Substitutions in a minibinder against RelE

The target is RelE, the mRNA-degrading endonuclease of a RelBE toxin-antitoxin system from Bacteroidota.

Target sequence: MKVDFLAKFDKDVDNILDKSILEDIADVIETVELAENITELKNIKKLVGFKNAYRIKIGKYRIGFFFENQTVEFARVVHRKDIYKIFP

Starting binder sequence: GYSPAETKRIRKQQAAQIKVFVKEWFKENGIDVEVSSATEEKIDSQVATEDFLNLEFTDSKGNIWYMQFDIDLEGIVVLIAKNGEFVEIVYLN

Predicted structure:
């Protein structure tokens, strides 16, 4: 699938110091690029009350993304306690 | 971290906390919803092993309520929607 990145996602990644979490984020991005549809993604949930908002779990971190027209737009990646304050 | 025994105890406490929250939230908002024994069993079984729980309820006026729980040993976050539209986020300790 096509992938895009919001500026806030890039900033969120820059704030993460844990190398294992960064490697897992990179693996998720590669998996999304290689996948043909969203149903192939593990640990994914659609957020109720929002049209195209989803999250992927990586340990205690959450990746928030929008999905439309075979394009995944990575929006945020923060700790689970913070993601629902700022995403969608 | 938590031992396996502590994890099991905390998850049981969280399941109980979720059941109380659901009933009290609907009551406090004047929403007539029946929480079935099947729903309580789903909460008990899923919270024991899963860190995510989706609940759906229909009120007496025909509105469909969704509650999505993001569950961690240190706290729970609840997303609430009515008829597919976001209503509220609640943090449970």
């Amino acid at each position: 699938m096509k992938v895009d990145f919001l500026a806030k996602f890039d900033k969120d990644v820059d704030n993460i110091l844990d190398k294992s979490i960064l490697e897992d984020i990179a693996d998720v991005i590669e998996t999304v690029e290689l996948a043909e549809n969203i149903t192939e993604l593990k640990n994914i949930k659609k957020l109720v009350g929002f049209k195209n908002a989803y999250r992927i779990k990586i340990g205690k971190y959450r990746i928030g993304f929008f999905f439309e027209n075979q394009t995944v737009e990575f929006a945020r990646v923060v700790h689970r306690k913070d993601i629902y304050k700022i995403f969608p | 971290g938590y031992s396996p025994a502590e994890t099991k105890r905390i998850r049981k406490q969280q399941a109980a906390q979720i059941k109380v929250f659901v009933k009290e939230w609907f009551k406090e908002n004047g929403i007539d919803v029946e929480v079935s024994s099947a729903t309580e069993e789903k909460i008990d079984s899923q919270v024991a092993t899963e860190d995510f729980l989706n609940l759906e309820f229909t009120d007496s006026k025909g509105n469909i309520w969704y509650m999505q729980f993001d569950i961690d040993l240190e706290g729970i976050v609840v997303l609430i929607a009515k008829n597919g539209e976001f209503v509220e986020i609640v943090y449970l300790n």

All structures and binding effects here are computed rather than measured, and may be mistaken.

Step 1 changes F to Y at position 86 of the binder, and computed binding stays about level. The new ring still rests against target F50 but leaves target G49, while binder L79 loses touch with target L47. The added hydroxyl finds no partner, and the starting design is kept.

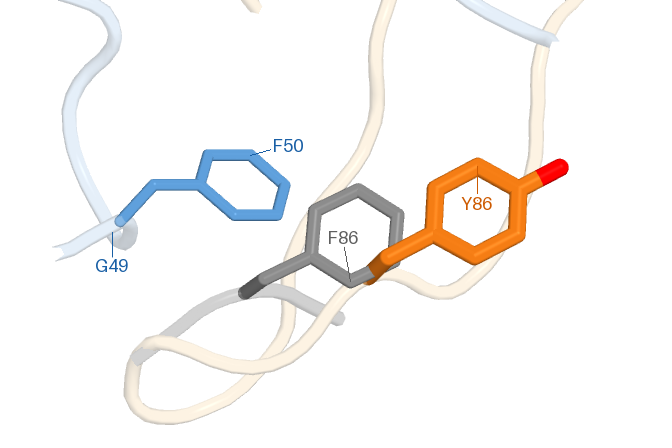
F to Y at position 86 beside target G49 and F50, with the old side chain gray, the new one orange and target residues blue. Here and below, any dashes link polar atoms that lie close in one sampled model; the text follows the consensus of the predictions, so the two can differ.

Step 2, F to A at position 52, makes little difference in silico. Phenylalanine lies against target K45, which alanine hardly reaches. Losing the ring at so little cost suggests that it contributes little. The substitution is not carried forward.

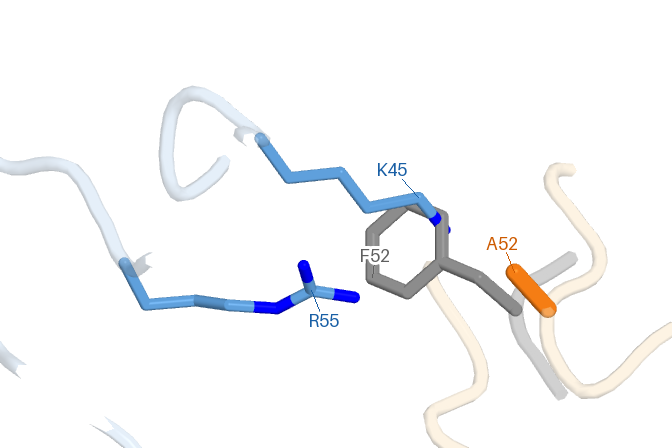
F to A at position 52, with target K45 and R55.

In step 3, D to E at position 51 leaves predicted binding essentially unchanged. The longer acid in this loop keeps the salt bridge to target K57, though it no longer packs against that lysine. Charge may matter more than length here. Aspartate stays.

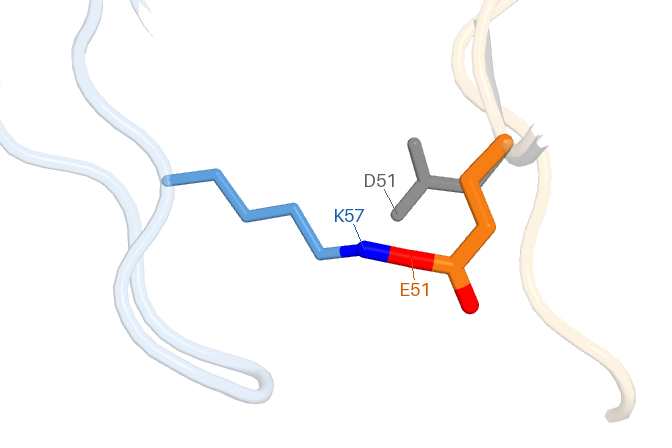
D to E at position 51, with target K57.

Step 4 tries L to F at position 79, and the modelled interface is neither better nor worse. The ring, on the binder's third strand, adds target F50 to leucine's contacts with L47 and Y84. Losses elsewhere may offset this, among them the salt bridge from binder D72 to target K60. The start remains the best design so far.

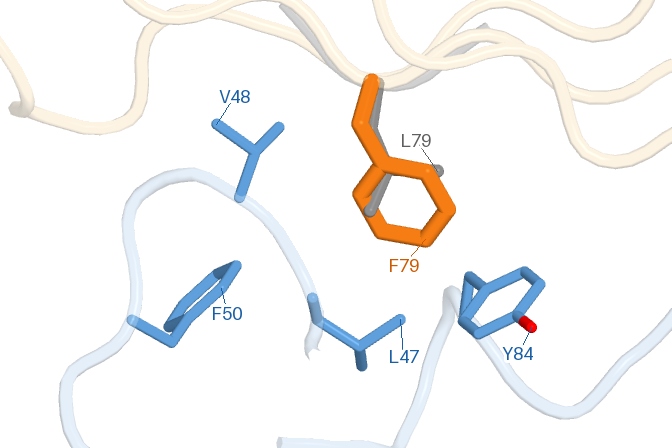
L to F at position 79, with target L47, V48, F50 and Y84.

Step 5 combines V to I at position 77 with G to Q at position 84, and is predicted to improve binding. Isoleucine keeps valine's contact with target Y84 and, being a carbon larger, also reaches target R80. Binder Q84 settles against target G49, which glycine only grazed. Binder D51 gains a salt bridge to target R55 and binder Y91 a hydrogen bond to the target K81 backbone, while some contacts along target K46 to V48 lapse. This step cannot separate the substitutions, and both are carried forward.

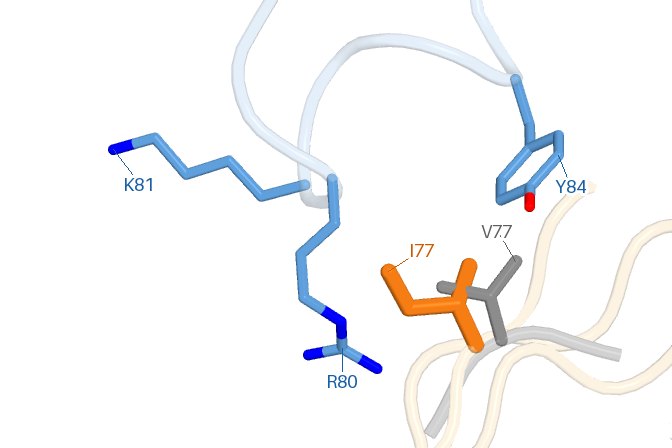
V to I at position 77, with target R80, K81 and Y84.

In step 6, D to P at position 72 sends computed binding sharply down. Aspartate forms a salt bridge with target K60 and lies against R80, whereas the proline variant cannot be placed reliably on the target. Proline removes the charge and may also distort the second strand, as it lacks a backbone NH for strand pairing.

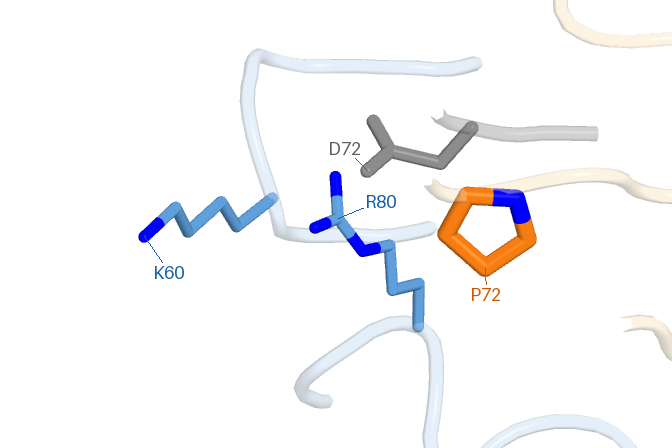
D to P at position 72, with target K60 and R80.

Step 7 pairs F to Y at position 52 with D to E at position 70, and underperforms the step 5 design in silico. Tyrosine touches target K45 but not L47, which phenylalanine reaches in that design. Glutamate holds on to target R62 and Y84, but trades the salt bridge and backbone hydrogen bond with R80 for a bridge to R55. The shorter acid may fit this site better, although either substitution could be responsible. Both are dropped.

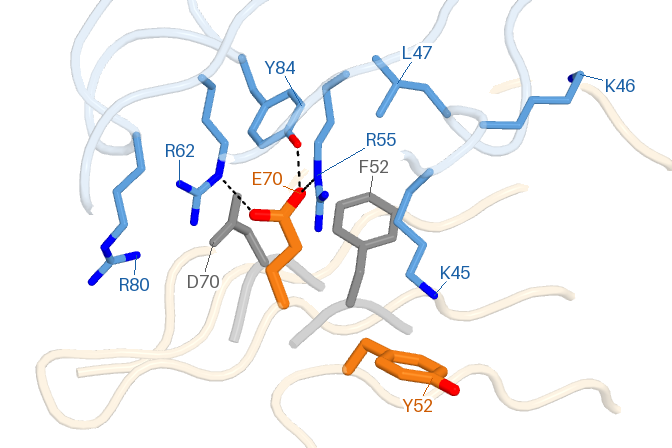
D to E at position 70 and F to Y at position 52, with target K45, L47, R55, R62, R80 and Y84.

Step 8, E to G at position 74, is predicted to impair binding. In the best design so far, this loop glutamate forms a salt bridge with target K60, while glycine makes no lasting contact. The missing charge pair is a likely cause, perhaps along with a floppier loop.

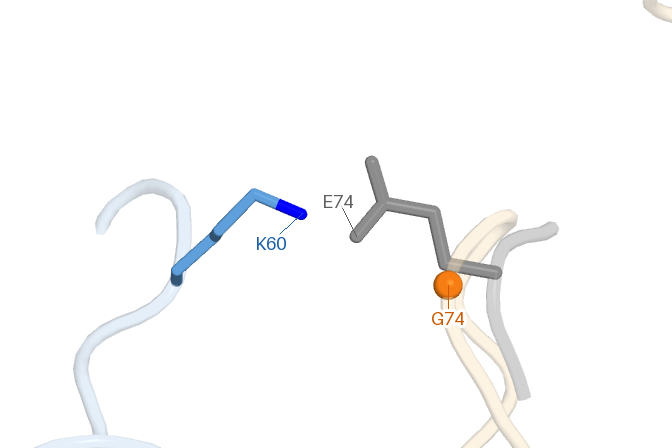
E to G at position 74, with target K60.

Step 9 joins D to P at position 72 with A to L at position 81, and the modelled interface deteriorates severely. Beforehand, the aspartate engages target K60 and R80 and the alanine sits against target F50. Afterwards, no dependable bound arrangement emerges. Proline alone did the same, so little can be learned about the leucine.

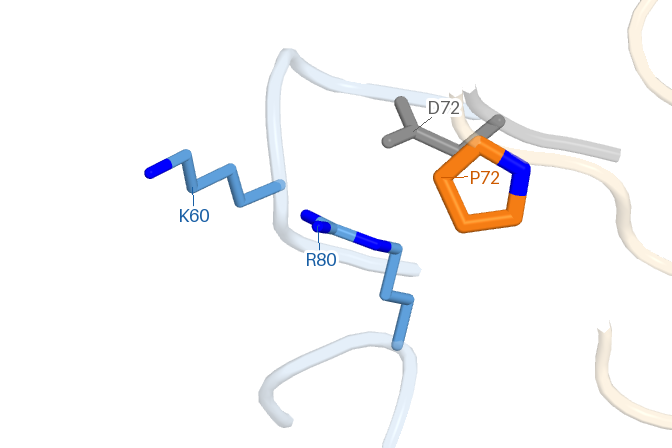
D to P at position 72, shown against target K60 and R80.

With D to T at position 51, the step 10 variant is expected to be a weaker binder. Threonine still touches target K57 but cannot form aspartate's salt bridges to R55 and K57. Since glutamate was tolerated earlier, the negative charge appears to be the useful feature, and aspartate is retained.

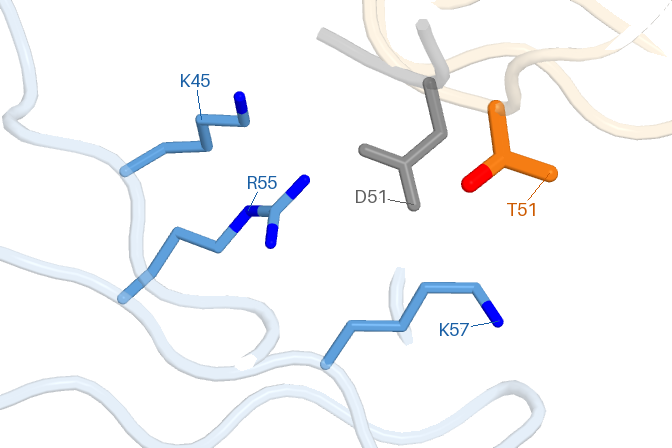
D to T at position 51, with target K45, R55 and K57.

Step 11 makes D to Y at position 70 and I to Q at position 76, and computed binding falls steeply. Binder D70 bridges target R62 and R80 and hydrogen bonds to target Y84, while binder I76 only brushes R80. The variant has no trustworthy docked structure. A bulky neutral ring in place of an acid between arginines is the likelier culprit, though it is not tested alone.

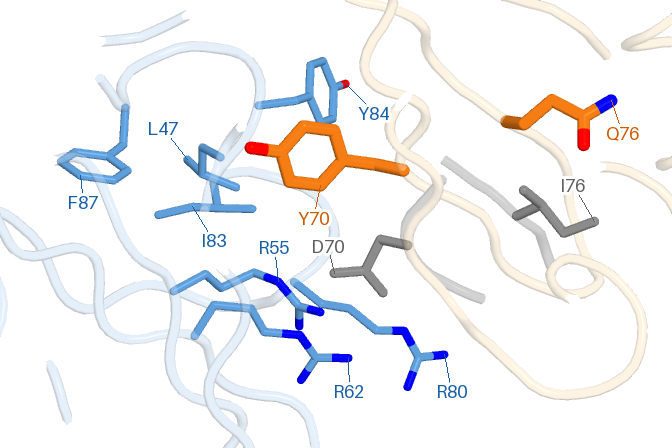
D to Y at position 70 and I to Q at position 76, with target residues including R55, R62, R80 and Y84.

Step 12, I to V at position 71 with E to Y at position 74, underperforms in silico. Either residue at 71 makes only marginal contact with target R80. Tyrosine leans on target K60 but gives up the salt bridge, and a new bridge from binder D72 to target R80 evidently does not make up the loss. This agrees with step 8 in favoring an acid at 74, although the valine may contribute.

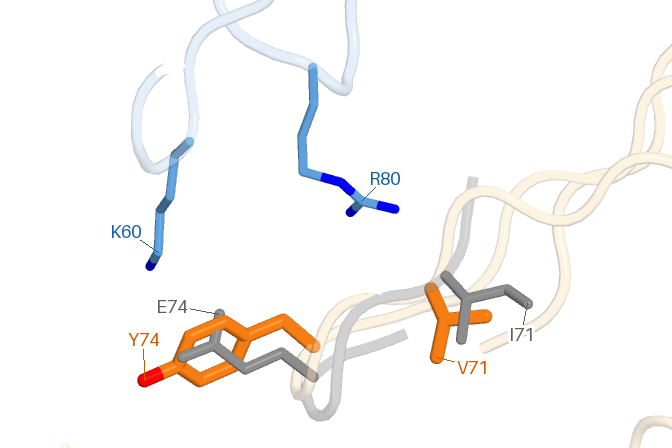
E to Y at position 74 and I to V at position 71, with target K60 and R80.

In step 13, D to W at position 72 is predicted to impair binding greatly. The acid that paired with target K60 beside R80 becomes a large neutral ring, and the binder's placement turns uncertain. That residues as different as proline and tryptophan fare alike suggests a need for a small, negatively charged side chain.

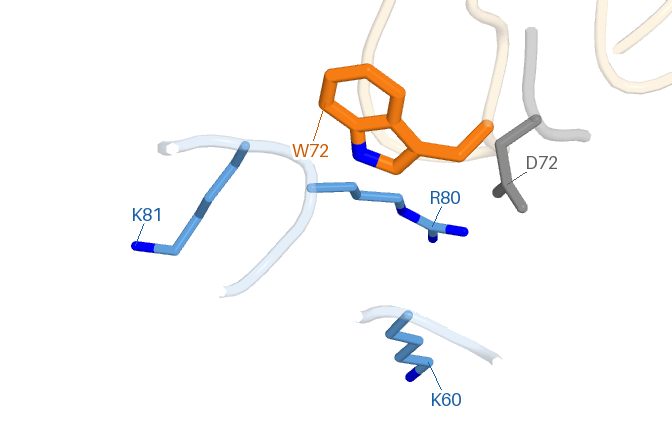
D to W at position 72, with target K60, R80 and K81.

Step 14 changes Y to E at position 66, and outperforms the step 5 design in silico. Glutamate keeps tyrosine's contact with target V48, loses that with G49 and forms no salt bridge, so its own contacts do not explain the gain. Nearby, binder Q68 and F86 gain hydrogen bonds to the target backbone at K46 and G49 respectively, and binder A81 meets target V48, while other contacts lapse. Similar shifts accompanied the decline in step 7, so the benefit may instead come from added negative charge facing a basic surface. E66 joins the best design so far.

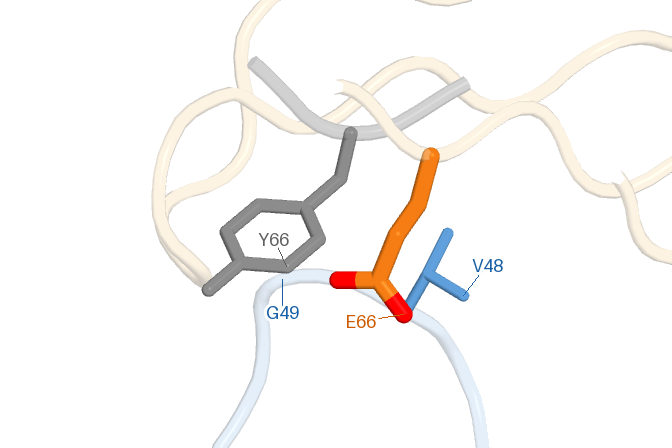
Y to E at position 66, with target V48 and G49.

In step 15, I to V at position 77 restores the starting residue, and computed binding goes down. Valine touches target Y84 but falls short of R80, and binder Y91 loses its hydrogen bond to the target K81 backbone. This isolates one substitution from step 5 and indicates that the extra carbon helps, so isoleucine stays.

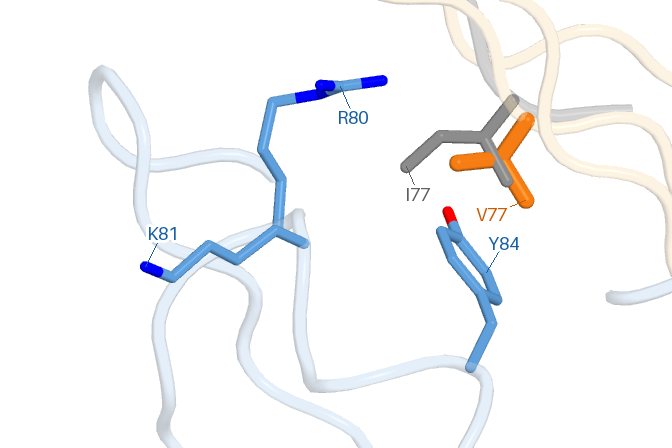
I to V at position 77, with target R80, K81 and Y84.

Step 16 tries I to W at position 71, and the modelled interface deteriorates. Neither residue does more than skim target R80, but the neighboring binder D72 loses its packing and salt bridge with target K60. The effect looks indirect, with the bulky ring perhaps shifting the strand that presents the acids. The substitution is set aside.

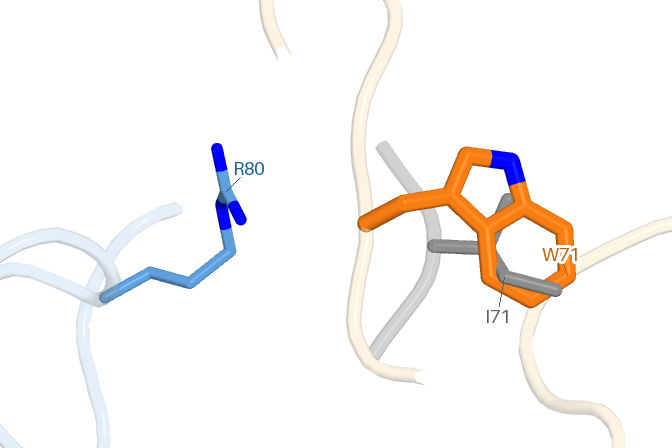
I to W at position 71, with target R80.

With F to D at position 52, the step 17 variant is expected to be a much stronger binder than the step 14 design. Aspartate preserves the contact with target K45 and adds salt bridges to R55 and K57. Target K57 also gains a hydrogen bond with the backbone of binder D51 and a salt bridge with binder D70. Removing the ring was neutral in step 2, so the gain probably comes from placing a carboxylate among these basic side chains. The substitution is kept.

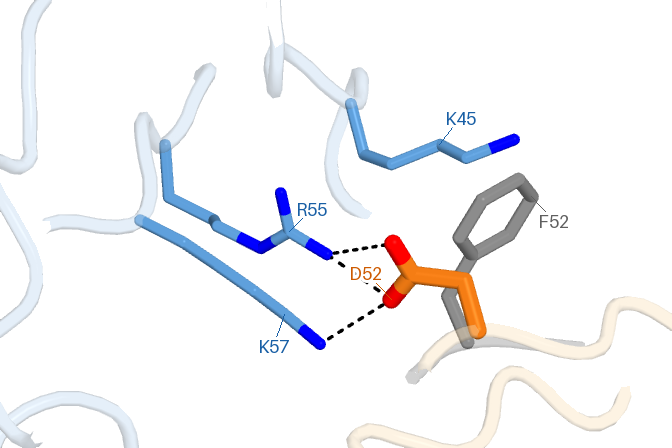
F to D at position 52, with target K45, R55 and K57.

The best design overall is that of step 17, which far outperforms the start in silico and has a confidently modelled interface. It carries F to D at position 52, Y to E at position 66, V to I at position 77 and G to Q at position 84.

Final binder sequence: GYSPAETKRIRKQQAAQIKVFVKEWFKENGIDVEVSSATEEKIDSQVATEDDLNLEFTDSKGNIWEMQFDIDLEGIIVLIAKNQEFVEIVYLN

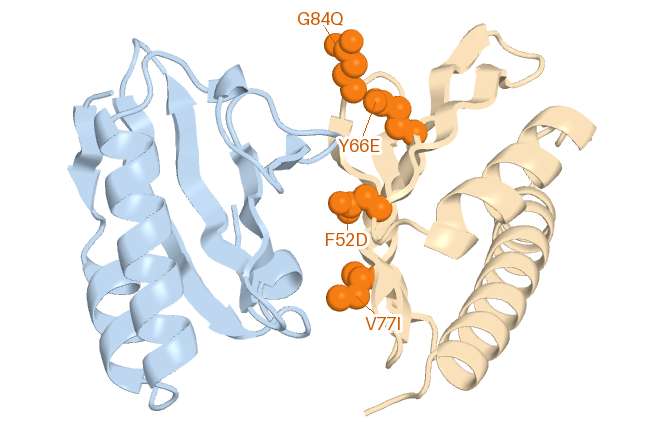
The whole final complex, with the target pale blue, the binder pale orange and side chains that differ from the start as orange spheres.

Against this target, the predictions chiefly favor acids placed to meet its lysines and arginines. Binder D52 pairs with target R55 and K57, binder D70 with target K57, R62 and R80, and binder D72 and E74 with target K60. An acid is also favored over threonine at binder position 51, although only its backbone contact remains in the final model, and over tyrosine at 66.

Beside these charges, the models favor isoleucine over valine at binder position 77, against target R80 and Y84. Nonpolar binder L79, A81, F86 and I89 cover target L47 to F50 and Y84, with no gain from the larger residues tried at 79 and 86. Binder Q68 and Y91, never varied, hydrogen bond to the target backbone. The predictions argue against proline or tryptophan at binder position 72, tryptophan at 71 and loss of the acid at 74, and, on the evidence of paired substitutions only, against replacing the aspartate at 70.